Biochemist: The target is a Toprim domain-containing protein from Candidatus Thorarchaeota, or possibly one domain of it: MKKKNMDSLRRKEELHRTPEIKQMKTQKLQNNERALLDILQSLDSKYENLIIVVEGKRDFSVLRNLGVKAPIIKTQSRLPRYRIVEKIVDKAGEKGIVLILTDYDQEGIEICRYLERELELSGVKTLQGVRGRIRKLMANWRCIEEFVSLLERSDSPEASHHQS

The starting design is a 92-residue minibinder: QQLSRAQLTEAGEFIFALFIRRLRQNNPARFNALFGGRSSRVAQYRKMQRVRRRFLRAYIAAARNGELTDDDLLAIFEAALAEAEDDDDDDQ

How does it sit?

Structural biologist: Every structure and outcome here is computed rather than measured. The binder's first and third helices meet a mostly helical patch, with Phe16, Ile20 and Met48 gathered around target Leu121. Binder Tyr45 lies against target Val85 and Glu86 and hydrogen-bonds to Glu118, while binder Arg24 and Arg41 reach the target backbone. Salt bridges join binder Glu13, Arg46 and Arg52 to target Arg117, Glu86 and Glu118, respectively.

Biochemist: Would glutamine in place of Glu10, with isoleucine in place of Met48, change binding?

Structural biologist: Yes, predicted binding is stronger, and this mutant becomes the parent sequence. Ile48 keeps methionine's contact with target Leu121, and its stiffer, branched shape may suit that spot. Gln10 loses a faint contact with target Arg113 and Arg117, and binder Glu13 loses its salt bridge. Neither edit can be credited alone.

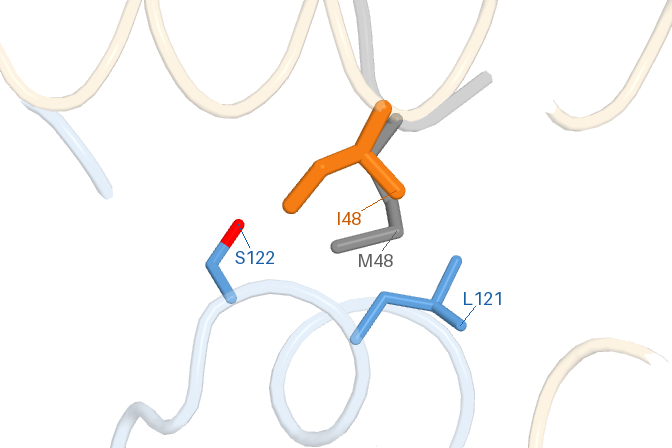
Isoleucine in place of Met48 near target Leu121 and Ser122, with the old side chain gray, the new orange and target residues blue. In every panel, a dashed line is a polar contact in that particular model; some don't hold up in repeat predictions, and the text doesn't count them.

Biochemist: Is phenylalanine in place of both Gln44 and Tyr45 harmful or helpful?

Structural biologist: Very harmful, by prediction, with no reliable placement on the target. Gln44 only grazes target Ser122, but removing Tyr45's hydroxyl removes the group that bonds to target Glu118, a plausible cause.

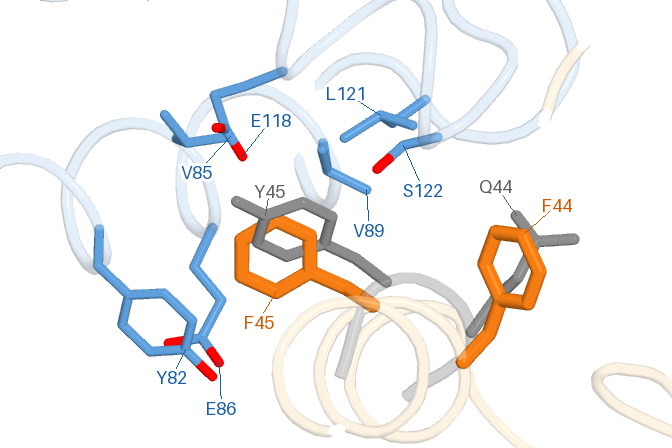
Phenylalanines in place of Gln44 and Tyr45, with target Val85, Glu86, Glu118 and Ser122.

Biochemist: Is lysine in place of Arg24, methionine in place of Phe31 and glutamate in place of Arg41 a downgrade?

Structural biologist: Yes, a large predicted downgrade, and the binding position becomes uncertain. In the parent sequence, Phe31 hardly meets the target, whereas both arginines hydrogen-bond to its backbone. Glutamate cannot donate such bonds and may be repelled by target Asp90 and Glu94.

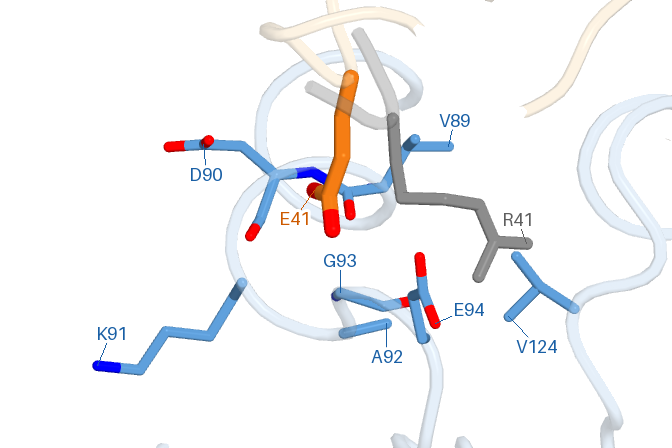
Glutamate in place of Arg41, laid onto the earlier pose near target Asp90, Gly93 and Glu94.

Biochemist: Would histidine in place of Arg21 and tyrosine in place of Ile48 bind better or worse?

Structural biologist: Far worse, the prediction says. His21 gives up arginine's salt bridge to target Glu120. Tyr48 still meets target Leu121 and adds a backbone hydrogen bond, but binder Phe16 loses touch with that leucine, so the ring may crowd the cluster.

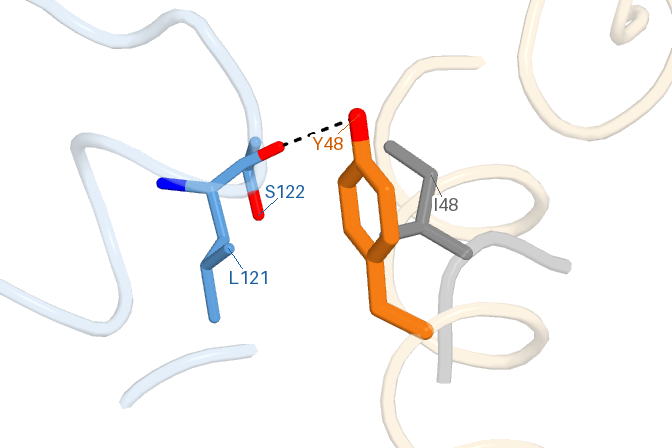
Tyrosine in place of Ile48, beside target Leu121 and Ser122.

Biochemist: What comes of glutamate in place of Gln10, lysine in place of Glu13 and aspartate in place of Phe14?

Structural biologist: A predicted improvement, and all three carry forward. None of the old residues holds a steady contact. Now Glu10 and Asp14 form salt bridges with target Arg117, and Asp14 also reaches Arg113. Lys13 rests against Arg117 despite their like charges, perhaps offset by the neighboring acids.

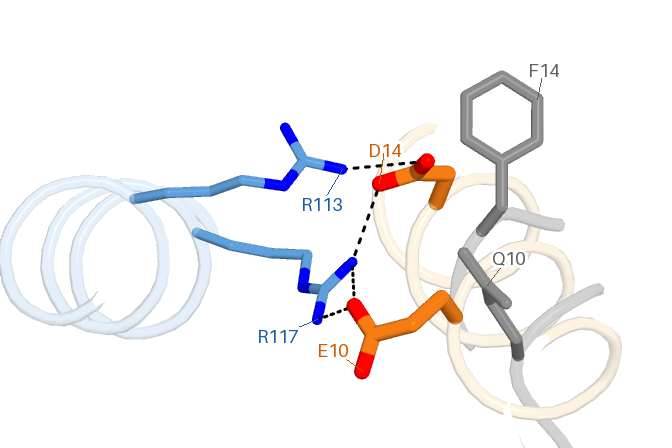
Glutamate in place of Gln10 and aspartate in place of Phe14, with target Arg113 and Arg117.

Biochemist: Would asparagine in place of Arg24 and lysine in place of Arg52 alter binding?

Structural biologist: Yes, it is expected to be much weaker. Lys52 preserves the salt bridge to target Glu118, but Asn24 loses the bond to target Leu121's backbone, probably because it is too short. Binder Glu10 also loses its backbone hydrogen bond with target Arg117.

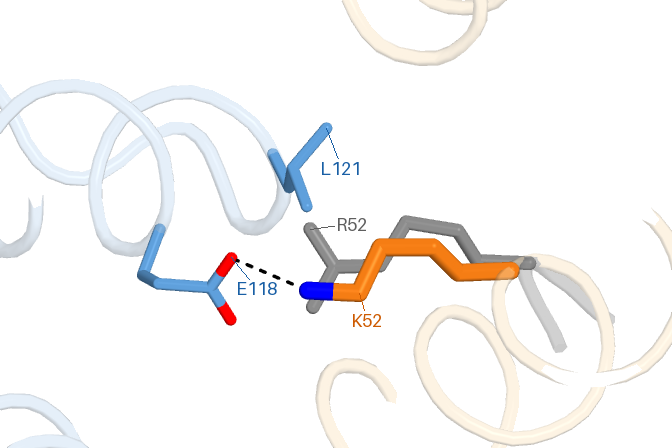
Lysine in place of Arg52, with target Glu118 and Leu121.

Biochemist: Do glutamate in place of Ala6, arginine in place of Gln44 and methionine in place of Ile48 help or harm?

Structural biologist: They do substantial predicted harm, which the contacts hardly explain. Position 6 still has no steady partner, 44 still skims target Ser122, and 48 still meets target Leu121. Binder Glu10 does lose its backbone bond with target Arg117.

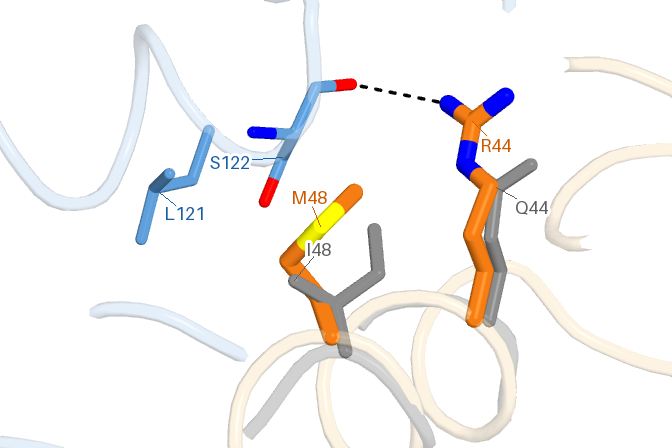
Methionine in place of Ile48 and arginine in place of Gln44, near target Leu121 and Ser122.

Biochemist: Should arginine in place of both Lys13 and Tyr45 count as a downgrade?

Structural biologist: Yes, a severe one in the model, with no dependable pose. Position 13 keeps its charge, while 45 loses the ring lying on target Val85 and Glu86. The nearby acids might seem to invite arginine, but shape may matter more.

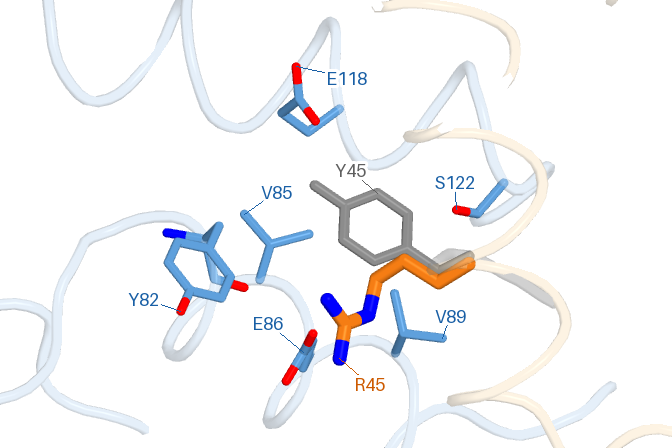
Arginine in place of Tyr45, laid onto the earlier pose near target Val85, Glu86 and Glu118.

Biochemist: Is binding better or worse with glutamine in place of Lys13 and lysine in place of Tyr45?

Structural biologist: Much worse, as computed, and again the placement is unresolved. Glutamine removes a like charge beside target Arg117, but flexible lysine probably cannot reproduce tyrosine's flat packing and its bond to target Glu118.

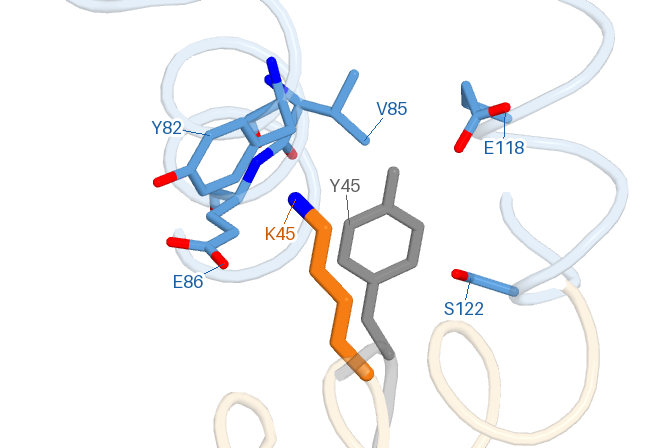
Lysine in place of Tyr45, laid onto the earlier pose near target Val85, Glu86 and Glu118.

Biochemist: What results from arginine in place of both Lys13 and Tyr45, plus lysine in place of Arg21?

Structural biologist: A steep reduction in predicted binding, with no trustworthy pose. Lysine could in principle keep Arg21's salt bridge to target Glu120, but it does not rescue the other two edits.

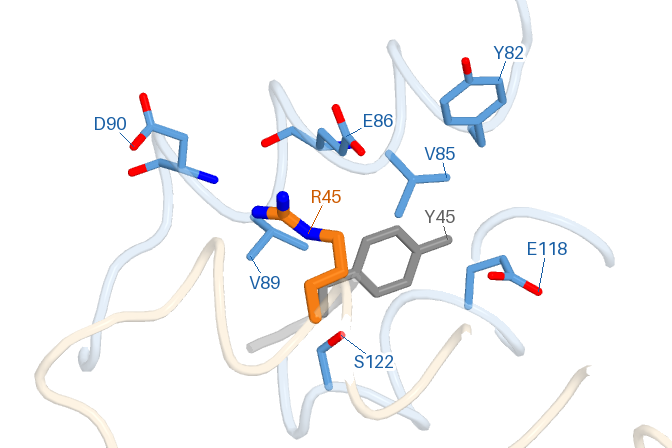
Arginine in place of Tyr45, overlaid on the earlier pose with target Tyr82, Val85, Glu86 and Glu118.

Biochemist: Would lysine in place of Arg41 and leucine in place of Gln49 make any difference?

Structural biologist: Yes, modelled binding strengthens, giving a new parent sequence. Lys41 gives up arginine's bond to target Gly93 and salt bridge to Glu94, but keeps the Ser122 backbone bond and lies along Val89, Gly93 and Glu94. Leu49, like the glutamine, only brushes the target, now near Leu121. Snugger packing at either position could be responsible.

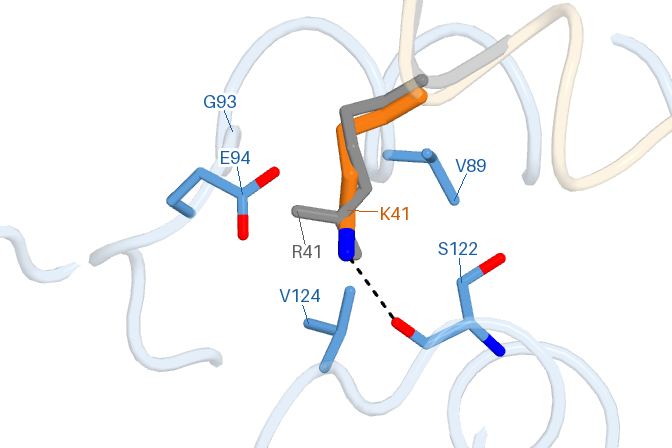
Lysine in place of Arg41, with target Val89, Gly93, Glu94 and Ser122.

Biochemist: Are glutamine in place of Glu10 and asparagine in place of Arg24 helpful or harmful?

Structural biologist: Strongly harmful to the predicted complex. Gln10 loses the salt bridge to target Arg117, and Asn24 loses the backbone bonds to target Glu120 and Leu121. Gln10 appears in an earlier improvement, which casts more suspicion on Asn24, though its neighbors have since changed.

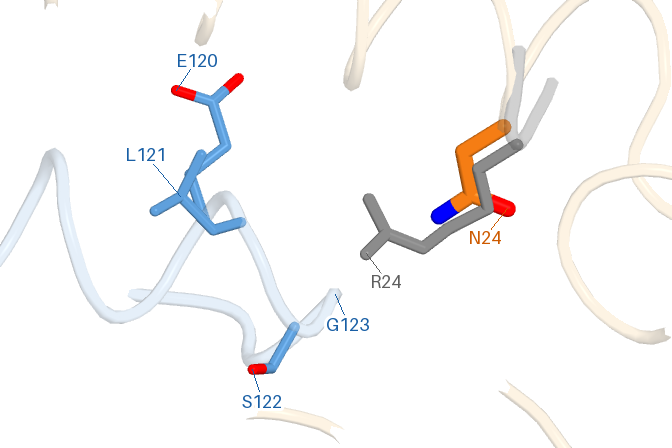
Asparagine in place of Arg24, with target Glu120, Leu121 and Gly123.

Biochemist: Would threonine in place of Ala17 with arginine in place of Tyr45 be a downgrade?

Structural biologist: Yes, a major predicted downgrade, and the binder takes a different pose. Neither new residue holds a steady contact, so both alanine's light touch and tyrosine's packing and hydrogen bond are gone.

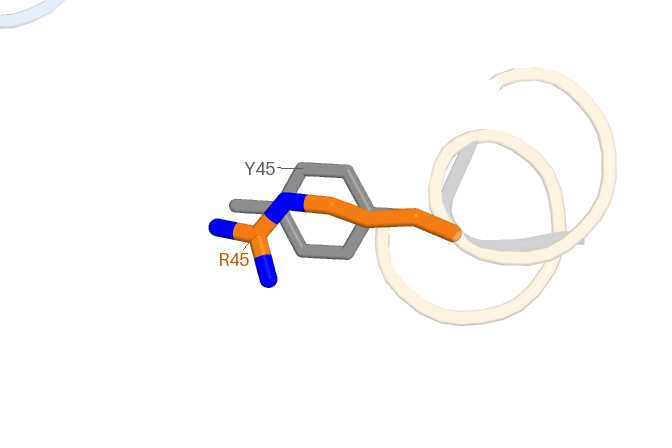
Arginine in place of Tyr45, with the old binder laid onto the new pose and no target residue close enough to draw.

Biochemist: Better or worse with isoleucine in place of Ala17, tryptophan in place of Lys41 and tyrosine in place of Ile48?

Structural biologist: Predicted to be worse. Ile17 makes fuller contact with target Arg117, Glu120 and Leu121, and Tyr48 adds contact with Ser122. However, Trp41 loses target Val89 and the Ser122 backbone bond, and binder Arg24 loses its bond to target Glu120. Added bulk apparently does not compensate.

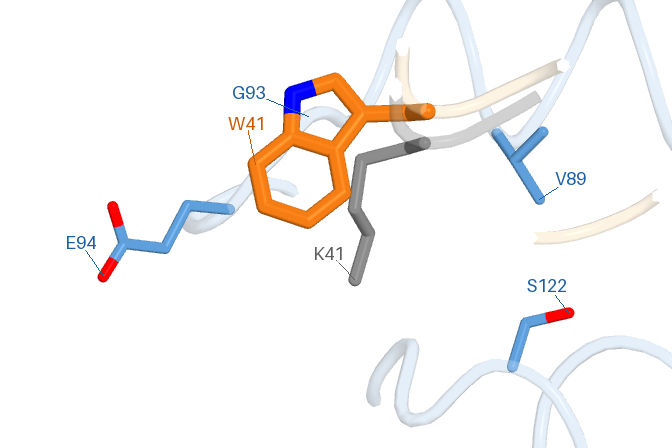
Tryptophan in place of Lys41, with target Val89, Gly93, Glu94 and Ser122.

Biochemist: What is the outcome of threonine in place of Ala17 and leucine in place of Arg54?

Structural biologist: No meaningful predicted shift, so the parent sequence stays. Thr17 settles against target Arg117, Glu120 and Leu121, while binder Arg21 loses its packing on Glu120. Position 54 has no steady contact either way. Threonine seems tolerated, which points to Arg45 as the trouble in their earlier pairing.

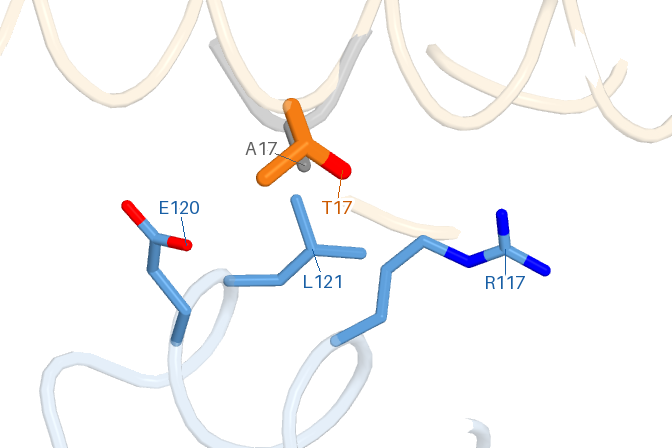
Threonine in place of Ala17, with target Arg117, Glu120 and Leu121.

Biochemist: Would arginine in place of Tyr45, with aspartate in place of both Glu78 and Glu83, affect binding?

Structural biologist: Yes, predicted binding is far weaker, with no settled placement. Both glutamates are on the binder's fourth helix and lack steady target contacts, so losing the tyrosine is the likeliest cause.

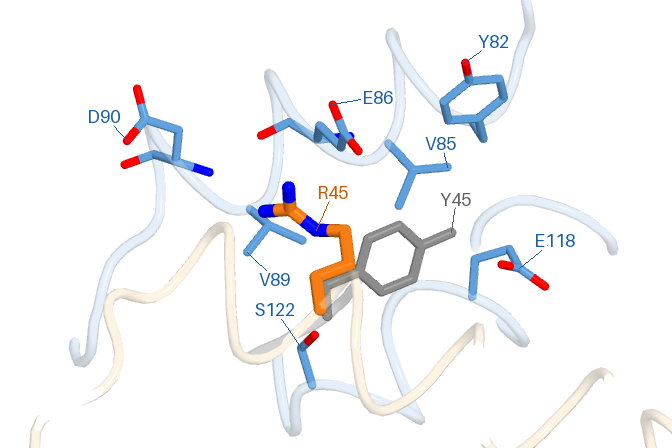
Arginine in place of Tyr45, set onto the earlier pose near target Val85, Glu86 and Glu118.

Biochemist: Which design is best overall?

Structural biologist: The one that differs from the start by Lys13, Asp14, Lys41, Ile48 and Leu49, with Glu10 restored. Its interface is confidently modelled, and it is predicted to bind far better than the start.

Its sequence is: QQLSRAQLTEAGKDIFALFIRRLRQNNPARFNALFGGRSSKVAQYRKILRVRRRFLRAYIAAARNGELTDDDLLAIFEAALAEAEDDDDDDQ

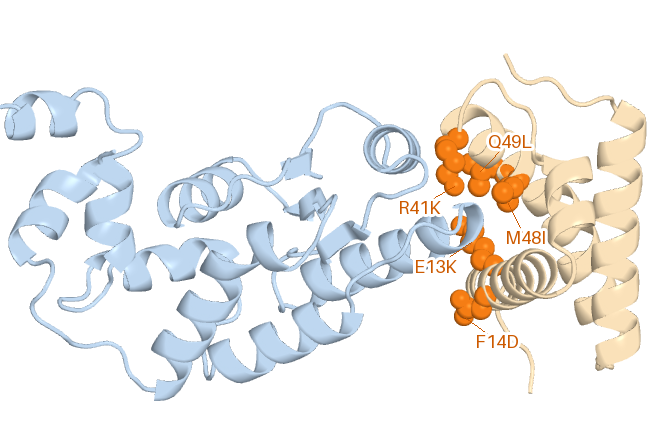
The whole final complex, with the target pale blue, the binder pale orange and side chains that differ from the start as orange spheres.

Biochemist: So what does this target want from a binder?

Structural biologist: The predictions favor tyrosine at binder position 45, covering target Val85 and Glu86 and bonding to Glu118, and a nonpolar cluster of Phe16, Ile20 and Ile48 around target Leu121. They favor long, positive hydrogen-bond donors facing the target backbone, arginine at 24 and lysine at 41. Charges complete the interface: acids at 10 and 14 for target Arg117, and arginines at 21, 46 and 52 for target Glu120, Glu86 and Glu118.

Because the edits come in groups, individual roles remain inferences. Still, the predictions argue against replacing Tyr45, shortening Arg24, putting an acid at 41, or placing bulky rings at 41 and 48.